# Shaping a minibinder against a von Hippel-Lindau beta domain

A site built largely from beta strands poses a double chemical problem. Its exposed backbone needs hydrogen-bond partners in the proper alignment, while its hydrophobic side chains need cover that also suits the charged residues around them. The target here was a von Hippel-Lindau disease tumour suppressor beta domain-containing protein from Orbiliaceae, and the sequence may represent a single domain of it.

Target sequence: MMPYFIQPIHPDNEPGSRSVNGDKAVKLIFINNRASAVRLWWLDYNGKRVDYGTVGDGEIKEMDTYVTHPWVLVDESSGSVLGIFHPGPRTGRVILI

Starting minibinder, 88 residues: QPPYNFIFFPLDDSVSPRTDAAIALIRGARIAAENPGVAAEILRRVARFVRRRLLDPEGARRRRRRSRSRRPPPTAEEEAERRRRAAQ

The two are predicted to dock like this:
């Protein structure tokens, strides 16, 4: 059994990033430890951001999604893109620090 | 971009605050060792997470009130069908 780690993709790689299929469902659990809310943007099948709301300071949000579906995470207060996250094939916990 | 914006770990089982804290310590220590120039900041953020995850009763209440997610994104098949209907 290998540990499964997917590094966040640098925000400069958002062009060309898109959802591919809904073949394998996975769950992501976002745990926000940052002082500001983080906005969750789903990159759809055309690479366009779709707003899925925020996870506030100290909050935990469970998100059902699929392998191949990128998520752009944006610090709400600064507008900075924190990263682009690709779910792996197993349920993942993402701690935002 | 700093390497410590995320601590990710794949875990299928139900996870407790103690497990989250333990993993954050283990992973955070590794990230700090790999990034000595910012190790102190990494460890401060991890320590803050651990304190809040274990000892913040207000955070626990907020977590409970907001634990449910929105519906998942559509599958490729659902999106294609939606587009076909919109074109009619």
């Amino acid at each position: 059994m290998m540990p499964y780690f997917i590094q966040p993709i640098h925000p400069d790689n958002e062009p060309g990033s898109r959802s591919v299929n809904g073949d394998k469902a996975v769950k992501l659990i976002f745990i926000n430890n940052r002082a500001s809310a983080v906005r969750l943007w789903w990159l759809d099948y055309n690479g366009k951001r779709v707003d899925y709301g925020t996870v506030g300071d100290g909050e935990i949000k469970e998100m059902d999604t699929y392998v191949t579906h990128p998520w752009v995470l944006v610090d709400e207060s600064s507008g900075s893109v924190l990263g682009i996250f690709h779910p792996g094939p197993r349920t993942g916990r993402v701690i935002l620090i | 971009q700093p390497p410590y914006n995320f601590i990710f770990f794949p875990l299928d089982d139900s996870v407790s605050p103690r497990t989250d804290a333990a993993i954050a310590l283990i992973r955070g220590a590794r990230i700090a060792a790999e990034n000595p120039g910012v190790a102190a900041e990494i460890l401060r953020r991890v320590a803050r997470f651990v304190r809040r995850r274990l000892l913040d009763p207000e955070g626990a209440r907020r977590r409970r009130r907001r634990s449910r997610s929105r519906r998942p994104p559509p599958t490729a098949e659902e999106e294609a069908e939606r587009r076909r209907r919109a074109a009619q």

All structures and binding outcomes described here were computational estimates, and none was measured.

In the starting model, the binder's strand paired with the target backbone at Thr91, Arg93 and Ile95. The binder's first two helices lay alongside, its third reached target Ile60, and a proline-rich loop and fourth helix met an aromatic patch formed by target Trp42, Tyr45, Tyr52, Tyr66 and Trp71. Each design made swaps in the best binder so far, called the incumbent, and replaced it only if predicted to bind better.

## The strand and its flanking helices

With aspartate 20 to alanine and serine 67 to alanine in place, the binder was predicted to underperform the incumbent, which was kept. Binder Asp20 had formed a salt bridge with target Arg93, while Ser67 had only grazed target Ile60 and Glu62. Alanine cannot make that bridge and offers little packing in exchange, but the design yielded no reliable pose, and either swap could have been responsible.

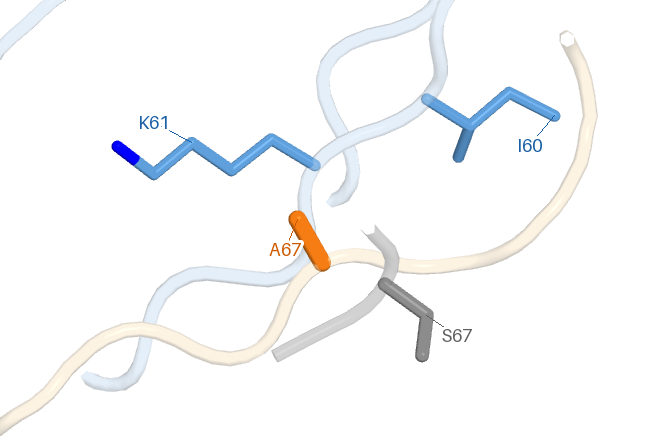
Serine 67 to alanine near target Ile60 and Lys61, with the old side chain gray, the new one orange and target residues blue. In every panel, a dashed line is a polar contact in that particular model; the description keeps to bonds found in a majority of the models.

The design with proline 10 to alanine and isoleucine 31 to arginine was set against the incumbent, and its predicted binding was superior, so both swaps were kept. Binder Pro10 had rested against target Tyr4, whereas Ala10 made a backbone hydrogen bond with target Arg93, previously the partner of binder Phe9. Proline lacks an amide hydrogen, so its removal plausibly let the strand pair in a new register, or alignment. Binder position 31 had no lasting target contact before or after, though an indirect contribution remained possible.

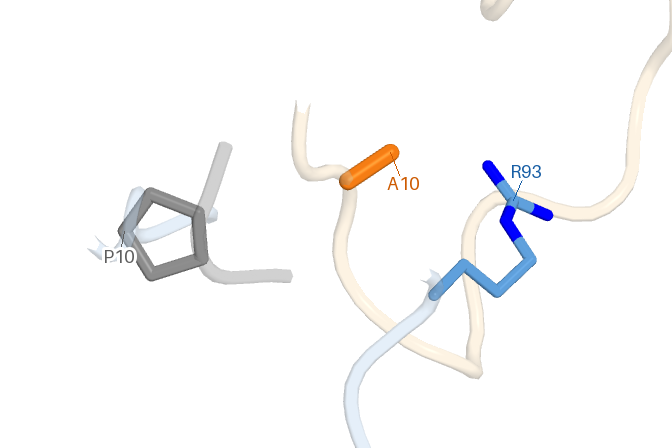
Proline 10 to alanine beside target Arg93, with the old binder laid onto the new pose.

The predicted effect on affinity of serine 14 to tyrosine with valine 46 to tyrosine was strongly detrimental. Binder Ser14 had only brushed target Arg93, and Val46 had made no persistent contact. Two bulky rings may have been hard to accommodate, but no dependable pose emerged, and the old contacts did not explain the loss.

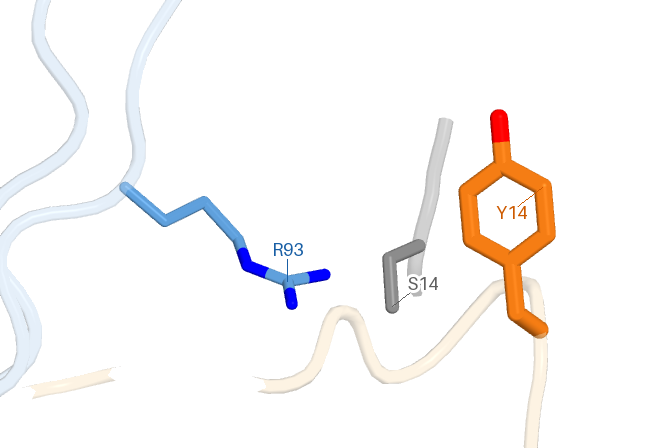
Serine 14 to tyrosine near target Arg93, with the variant laid onto the earlier design's pose.

In the mutant carrying arginine 45 to tryptophan and arginine 64 to leucine, modelled binding was greatly diminished. Binder Arg45 had hydrogen-bonded to the backbone of target Ile97, despite lying near the like charge of target Arg34, and binder Arg64 had skimmed target Ile60. The design could not be placed with confidence, so any relief of repulsion apparently failed to offset the costs.

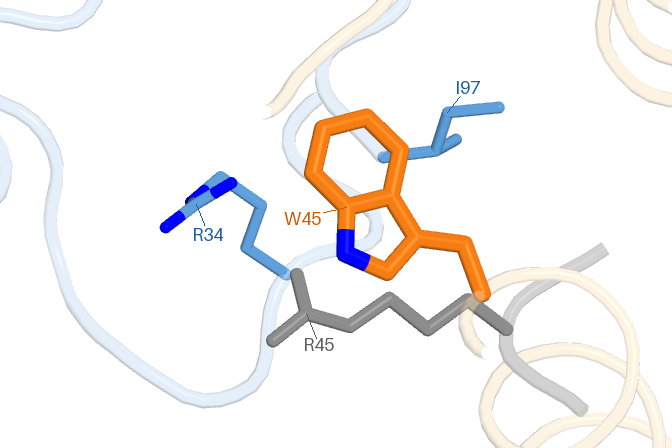
Arginine 45 to tryptophan beside target Arg34 and Ile97.

With isoleucine 23 to threonine and alanine 76 to proline in place, the binder roughly matched the incumbent in the predictions and was not adopted. Binder Thr23 still lay against target Phe5. Pro76 kept the packing against target Tyr45 but lost a backbone hydrogen bond to it, consistent with proline's missing amide hydrogen.

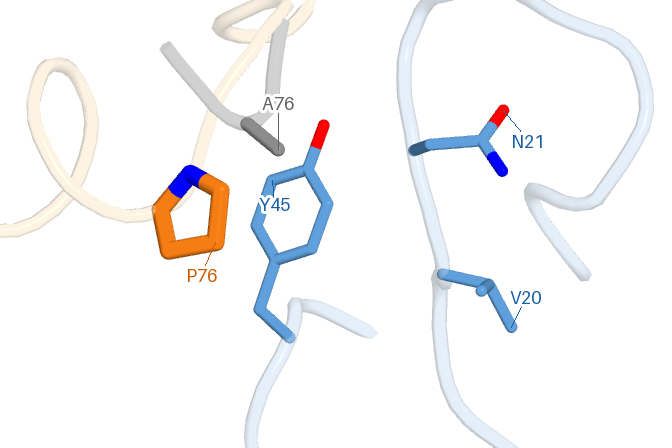
Alanine 76 to proline near target Val20, Asn21 and Tyr45.

The design with phenylalanine 9 to isoleucine and arginine 45 to isoleucine was compared with the incumbent, and its computed binding was far inferior. Binder Phe9 had nestled among target Ile6, Phe85 and Val94, a hydrophobic surface that isoleucine might fill less well. The other swap removed the side chain that bonded to the backbone of target Ile97. No trustworthy pose remained, and the two effects could not be separated.

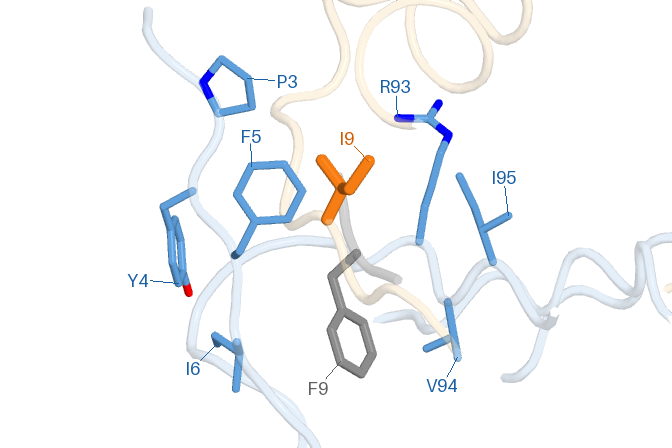
Phenylalanine 9 to isoleucine among target residues including Phe5, Ile6, Val94 and Ile95.

The expected effect on affinity of aspartate 12 to leucine with glutamate 79 to aspartate was severely detrimental. Binder Asp12, in the strand, had touched target Thr91, and Glu79, in the fourth helix, had leaned on target Tyr45. One swap removed a charge and the other shortened a side chain's reach, but without a credible pose the cause stayed unclear.

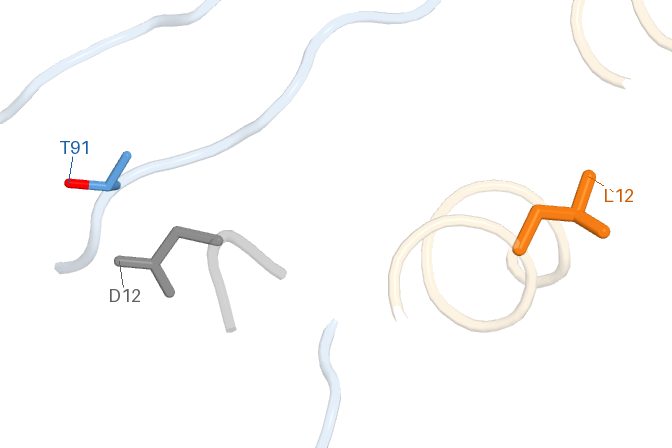
Aspartate 12 to leucine beside target Thr91, with the variant laid onto the earlier design's pose.

In the mutant combining isoleucine 7 to phenylalanine, valine 15 to glutamate and phenylalanine 49 to serine, predicted binding was sharply diminished. Binder Ile7 had packed against target Pro8 and Leu96, Val15 had grazed target Arg93, and Phe49 had covered target Asn33, Ile95 and Ile97. Small, polar serine would be a poor cover for those isoleucines, which is one possible reason that no convincing pose appeared.

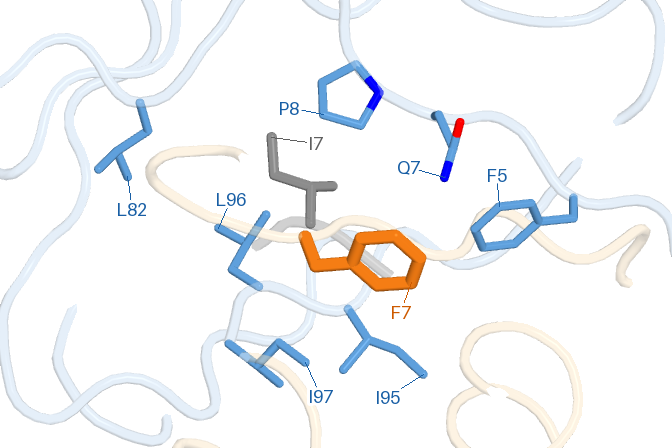
Isoleucine 7 to phenylalanine among target residues including Pro8, Leu82 and Leu96.

With isoleucine 7 to histidine, phenylalanine 9 to aspartate and serine 67 to lysine in place, the binder was predicted to underperform the incumbent. Binder His7 kept its predecessor's contacts and added target Leu82 and Phe85. Asp9 hydrogen-bonded to the backbone of target Ile6 but no longer reached target Phe85 or Val94. Lys67 lost the backbone bonds that Ser67 made in the incumbent with target Ile60 and Glu62. Both a charge in hydrophobic surroundings and a loosened third helix may have hurt.

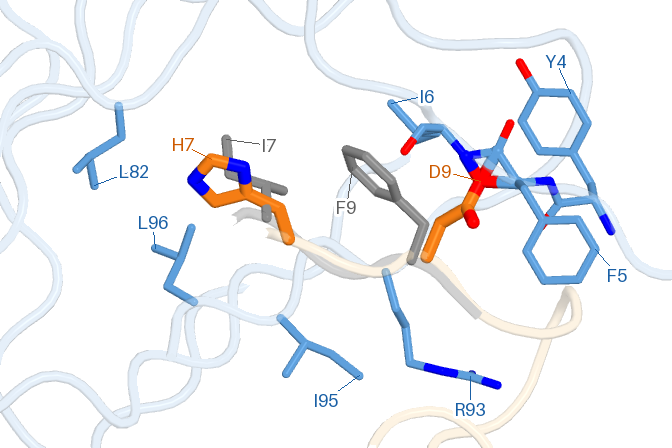
Phenylalanine 9 to aspartate and isoleucine 7 to histidine near target Phe5, Ile6, Leu82 and Leu96.

The design with phenylalanine 8 to isoleucine and threonine 75 to histidine was set against the incumbent, and its modelled binding was about the same, so neither swap was kept. Binder Ile8 preserved the backbone bond to target Ile95 and touched target Phe5, suggesting that the ring was dispensable in this register. His75 exchanged packing against target Gly22 and Tyr66 for a backbone hydrogen bond to target Tyr45.

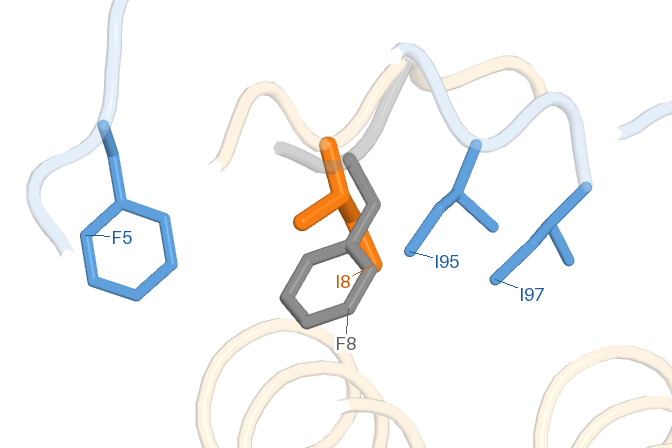
Phenylalanine 8 to isoleucine beside target Phe5, Ile95 and Ile97.

## The helices and the approach to the aromatic patch

For alanine 33 to glutamate with arginine 65 to serine, essentially no effect on affinity was expected, and the incumbent stayed. Binder position 33 made no stable target contact in either form. Ser65 gave up a salt bridge with target Glu59 but kept the backbone pairing with target Ile60 and added a side-chain bond to that backbone, perhaps an even trade.

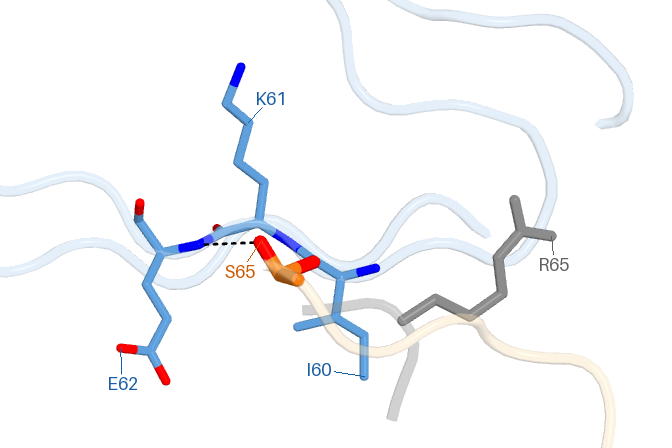
Arginine 65 to serine near target Ile60, Lys61 and Glu62, with the old binder laid onto the new pose.

In the mutant with leucine 11 to alanine, alanine 24 to valine and arginine 64 to alanine, predicted binding was enhanced, making it the incumbent. Binder Ala24 had scarcely reached target Ile97, whereas the larger Val24 packed against target Ile95. Ala11 gave up leucine's packing against target Tyr4, and Ala64 lost a marginal contact with target Ile60. Better hydrophobic cover from the first helix was a plausible benefit, although no swap was tested alone.

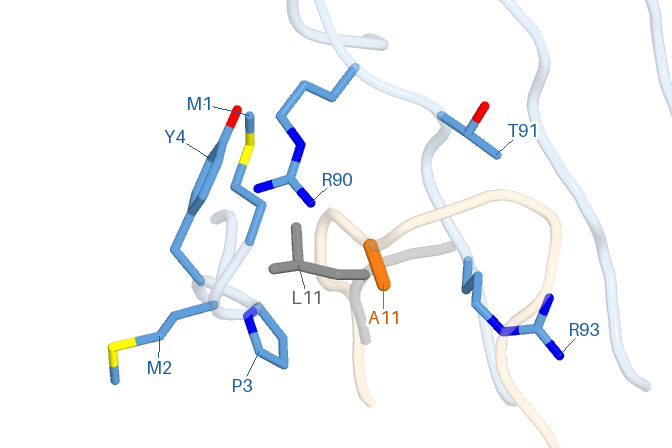
Leucine 11 to alanine among target residues including Tyr4, Arg90, Thr91 and Arg93.

With arginine 53 to asparagine and alanine 76 to proline in place, the binder was predicted to outperform the incumbent and replaced it. Binder Arg53 had sat close to the like charge of target Arg93, while neutral Asn53 lightly touched target Asn33. Pro76 again packed against target Tyr45 without the backbone bond. Because that proline had appeared earlier in a design with no gain, relief of repulsion was the likelier explanation, though unproven.

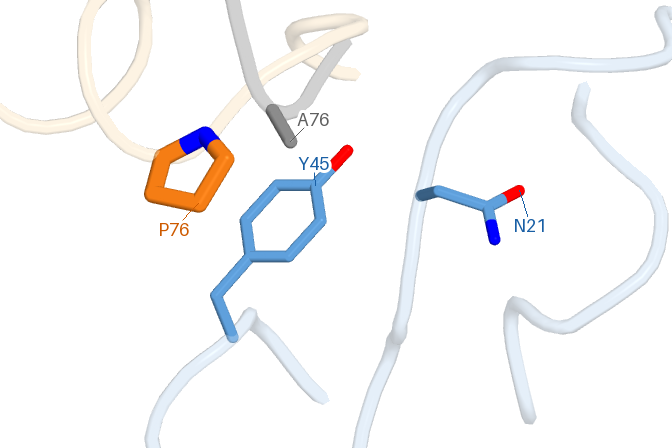
Alanine 76 to proline beside target Asn21 and Tyr45.

The design with isoleucine 23 to leucine and arginine 68 to leucine was weighed against the incumbent, and its computed binding was inferior. Binder Leu23 gained packing against target Pro3 and Phe5. Leu68 still touched target Glu62 but could not keep arginine's salt bridge with target Asp64. A hydrophobic residue probably suited this acidic stretch less well, and binder Val24 also lost contact with target Ile97.

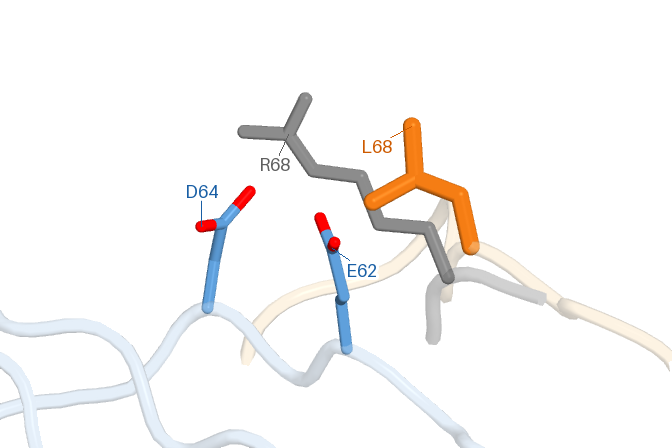
Arginine 68 to leucine beside target Glu62 and Asp64.

The predicted effect on affinity of valine 46 to phenylalanine, arginine 71 to asparagine and proline 76 to arginine was strongly detrimental. Binder Phe46 gained packing against target Ile97, but Asn71 lost arginine's contacts with target Asp64, Thr65 and Tyr66. Arg76 made hydrogen bonds to target Val20 and Tyr45 while bringing its positive charge near target Arg18. That repulsion and the lost loop contacts may have outweighed the gains.

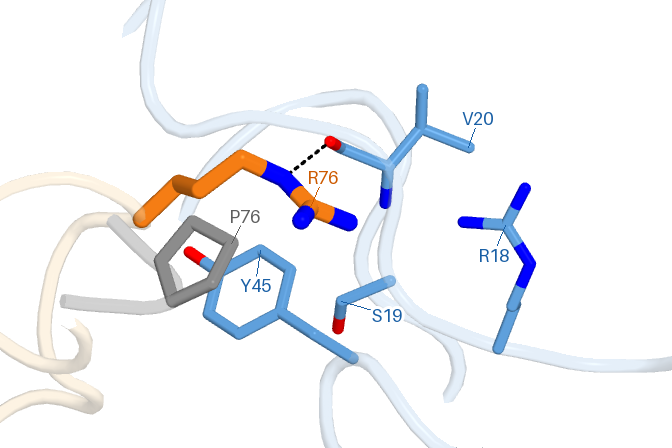
Proline 76 to arginine near target Arg18, Ser19, Val20 and Tyr45.

In the mutant carrying alanine 64 to glycine and arginine 70 to glutamate, modelled binding was greatly diminished. Binder Ala64 had skimmed target Gly58 and Ile60, and Arg70 had lain against target Tyr52, but neither replacement held a contact. The pose moved, and distant binder Phe6 lost its backbone bond to target Ile97. Glycine may have loosened the third helix, and glutamate may have been unwelcome near target Asp51.

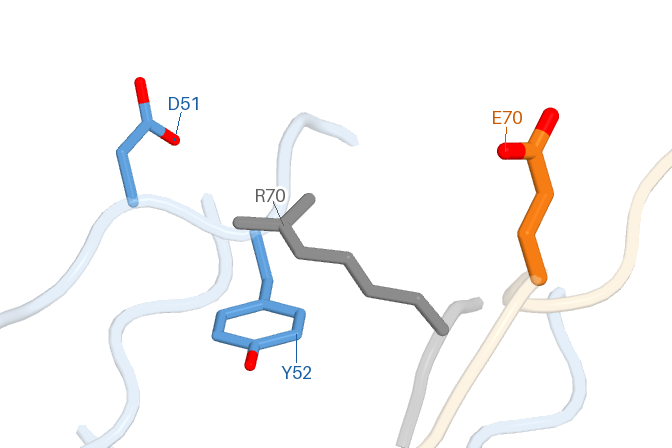
Arginine 70 to glutamate beside target Asp51 and Tyr52.

## The helical face and the proline-rich loop

With aspartate 20 to leucine, isoleucine 23 to threonine and leucine 25 to arginine in place, the binder was predicted to outperform the incumbent, and all three swaps were kept. Binder Leu20 surrendered the salt bridge with target Arg93 but remained against target Ile95, a natural partner for leucine. Thr23 met target Phe5, while position 25 stayed out of contact. The pose shifted and the strand changed register, with binder Ile7 now pairing with target Ile97 and binder Phe8 reaching target Pro8. The gain may have come from this rearrangement as a whole.

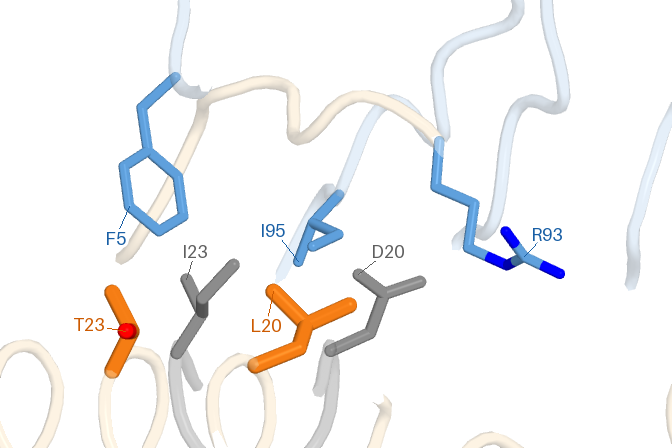
Aspartate 20 to leucine and isoleucine 23 to threonine near target Phe5, Arg93 and Ile95, with the old binder laid onto the new pose.

The design with alanine 11 to aspartate, alanine 64 to arginine and proline 72 to glutamate was set against the incumbent, and its predicted binding was far inferior. Binder Pro72 had sat among target Trp42, Tyr52, Thr65 and Trp71, where aromatic faces suit proline's ring. Glu72 instead lay against the like charge of target Asp64. In the shifted pose, Asp11 lacked the backbone bond to target Arg93, and Arg64 touched target Ile60 but no longer Glu62. Damage to both the loop and the strand probably contributed.

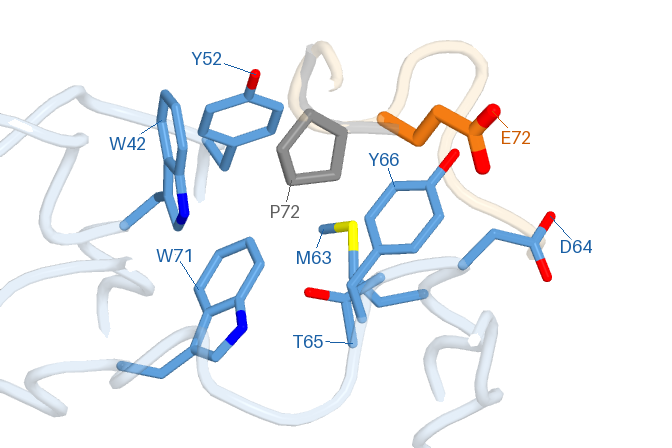
Proline 72 to glutamate among target residues including Trp42, Tyr52, Asp64 and Trp71.

The expected effect on affinity of arginine 52 to tyrosine with proline 76 to isoleucine was detrimental. Binder Tyr52 lost only arginine's faint contact with target Gly58, and Ile76 both packed against target Tyr45 and regained the backbone bond to it. Nearby, however, binder Arg71 left target Asp64 and Tyr66, and binder Pro72 left target Trp42. The loop made other contacts, but may have been seated less well overall.

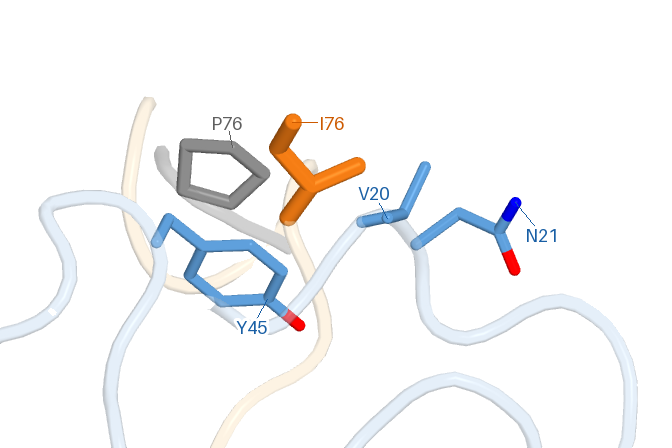
Proline 76 to isoleucine near target Val20, Asn21 and Tyr45.

## The whole interface

The best design overall was the one that introduced Leu20, Thr23 and Arg25 into a binder already carrying Ala10, Ala11, Val24, Arg31, Asn53, Ala64 and Pro76. It was predicted to bind far better than the starting design, and its interface was modelled with confidence.

Final sequence: QPPYNFIFFAADDSVSPRTLAATVRIRGARRAAENPGVAAEILRRVARFVRRNLLDPEGARRRARRSRSRRPPPTPEEEAERRRRAAQ

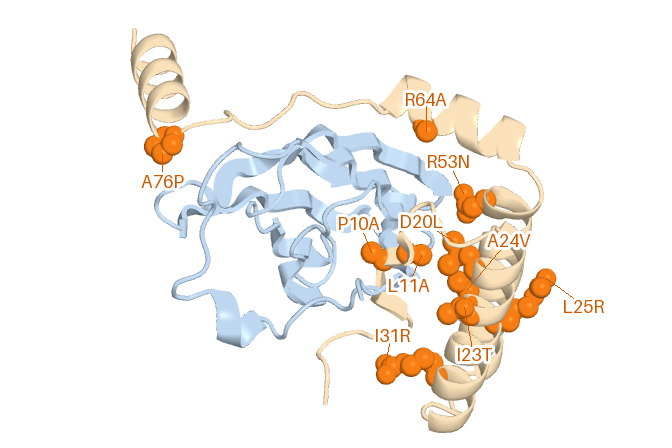
The whole final complex, with the target pale blue, the binder pale orange and side chains that differ from the start as orange spheres.

Because swaps came in groups, preferences at single positions remained inferences. The predictions favored a binder whose residues 7 to 13 paired with the target backbone on both sides, along target Thr91 to Ile97 and at target Tyr4 and Ile6. Small alanines suited binder positions 10 and 11. In this register, binder Phe8 filled the hydrophobic pocket around target Leu73, Leu82 and Phe85, Phe9 covered target Phe5 and Ile95, and Asp12 formed a salt bridge with target Arg90.

On the helices, the predictions favored hydrophobic cover for target Ile95 from binder Leu20 and Phe49, a neutral residue at binder position 53, and arginines at 45 and 48 to meet target Asp57. At the aromatic patch, they favored binder Arg71 against target Asp64 and Tyr66, Pro72 among the target's rings, and binder Pro76 and Glu79 against target Tyr45.

The predictions disfavored designs that removed the binder's rings at 9 or 49, replaced its arginines at 45, 68, 70 or 71, or put an aromatic residue at 46. They also argued against bringing positive charge near target Arg18 or Arg93, or negative charge near target Asp64.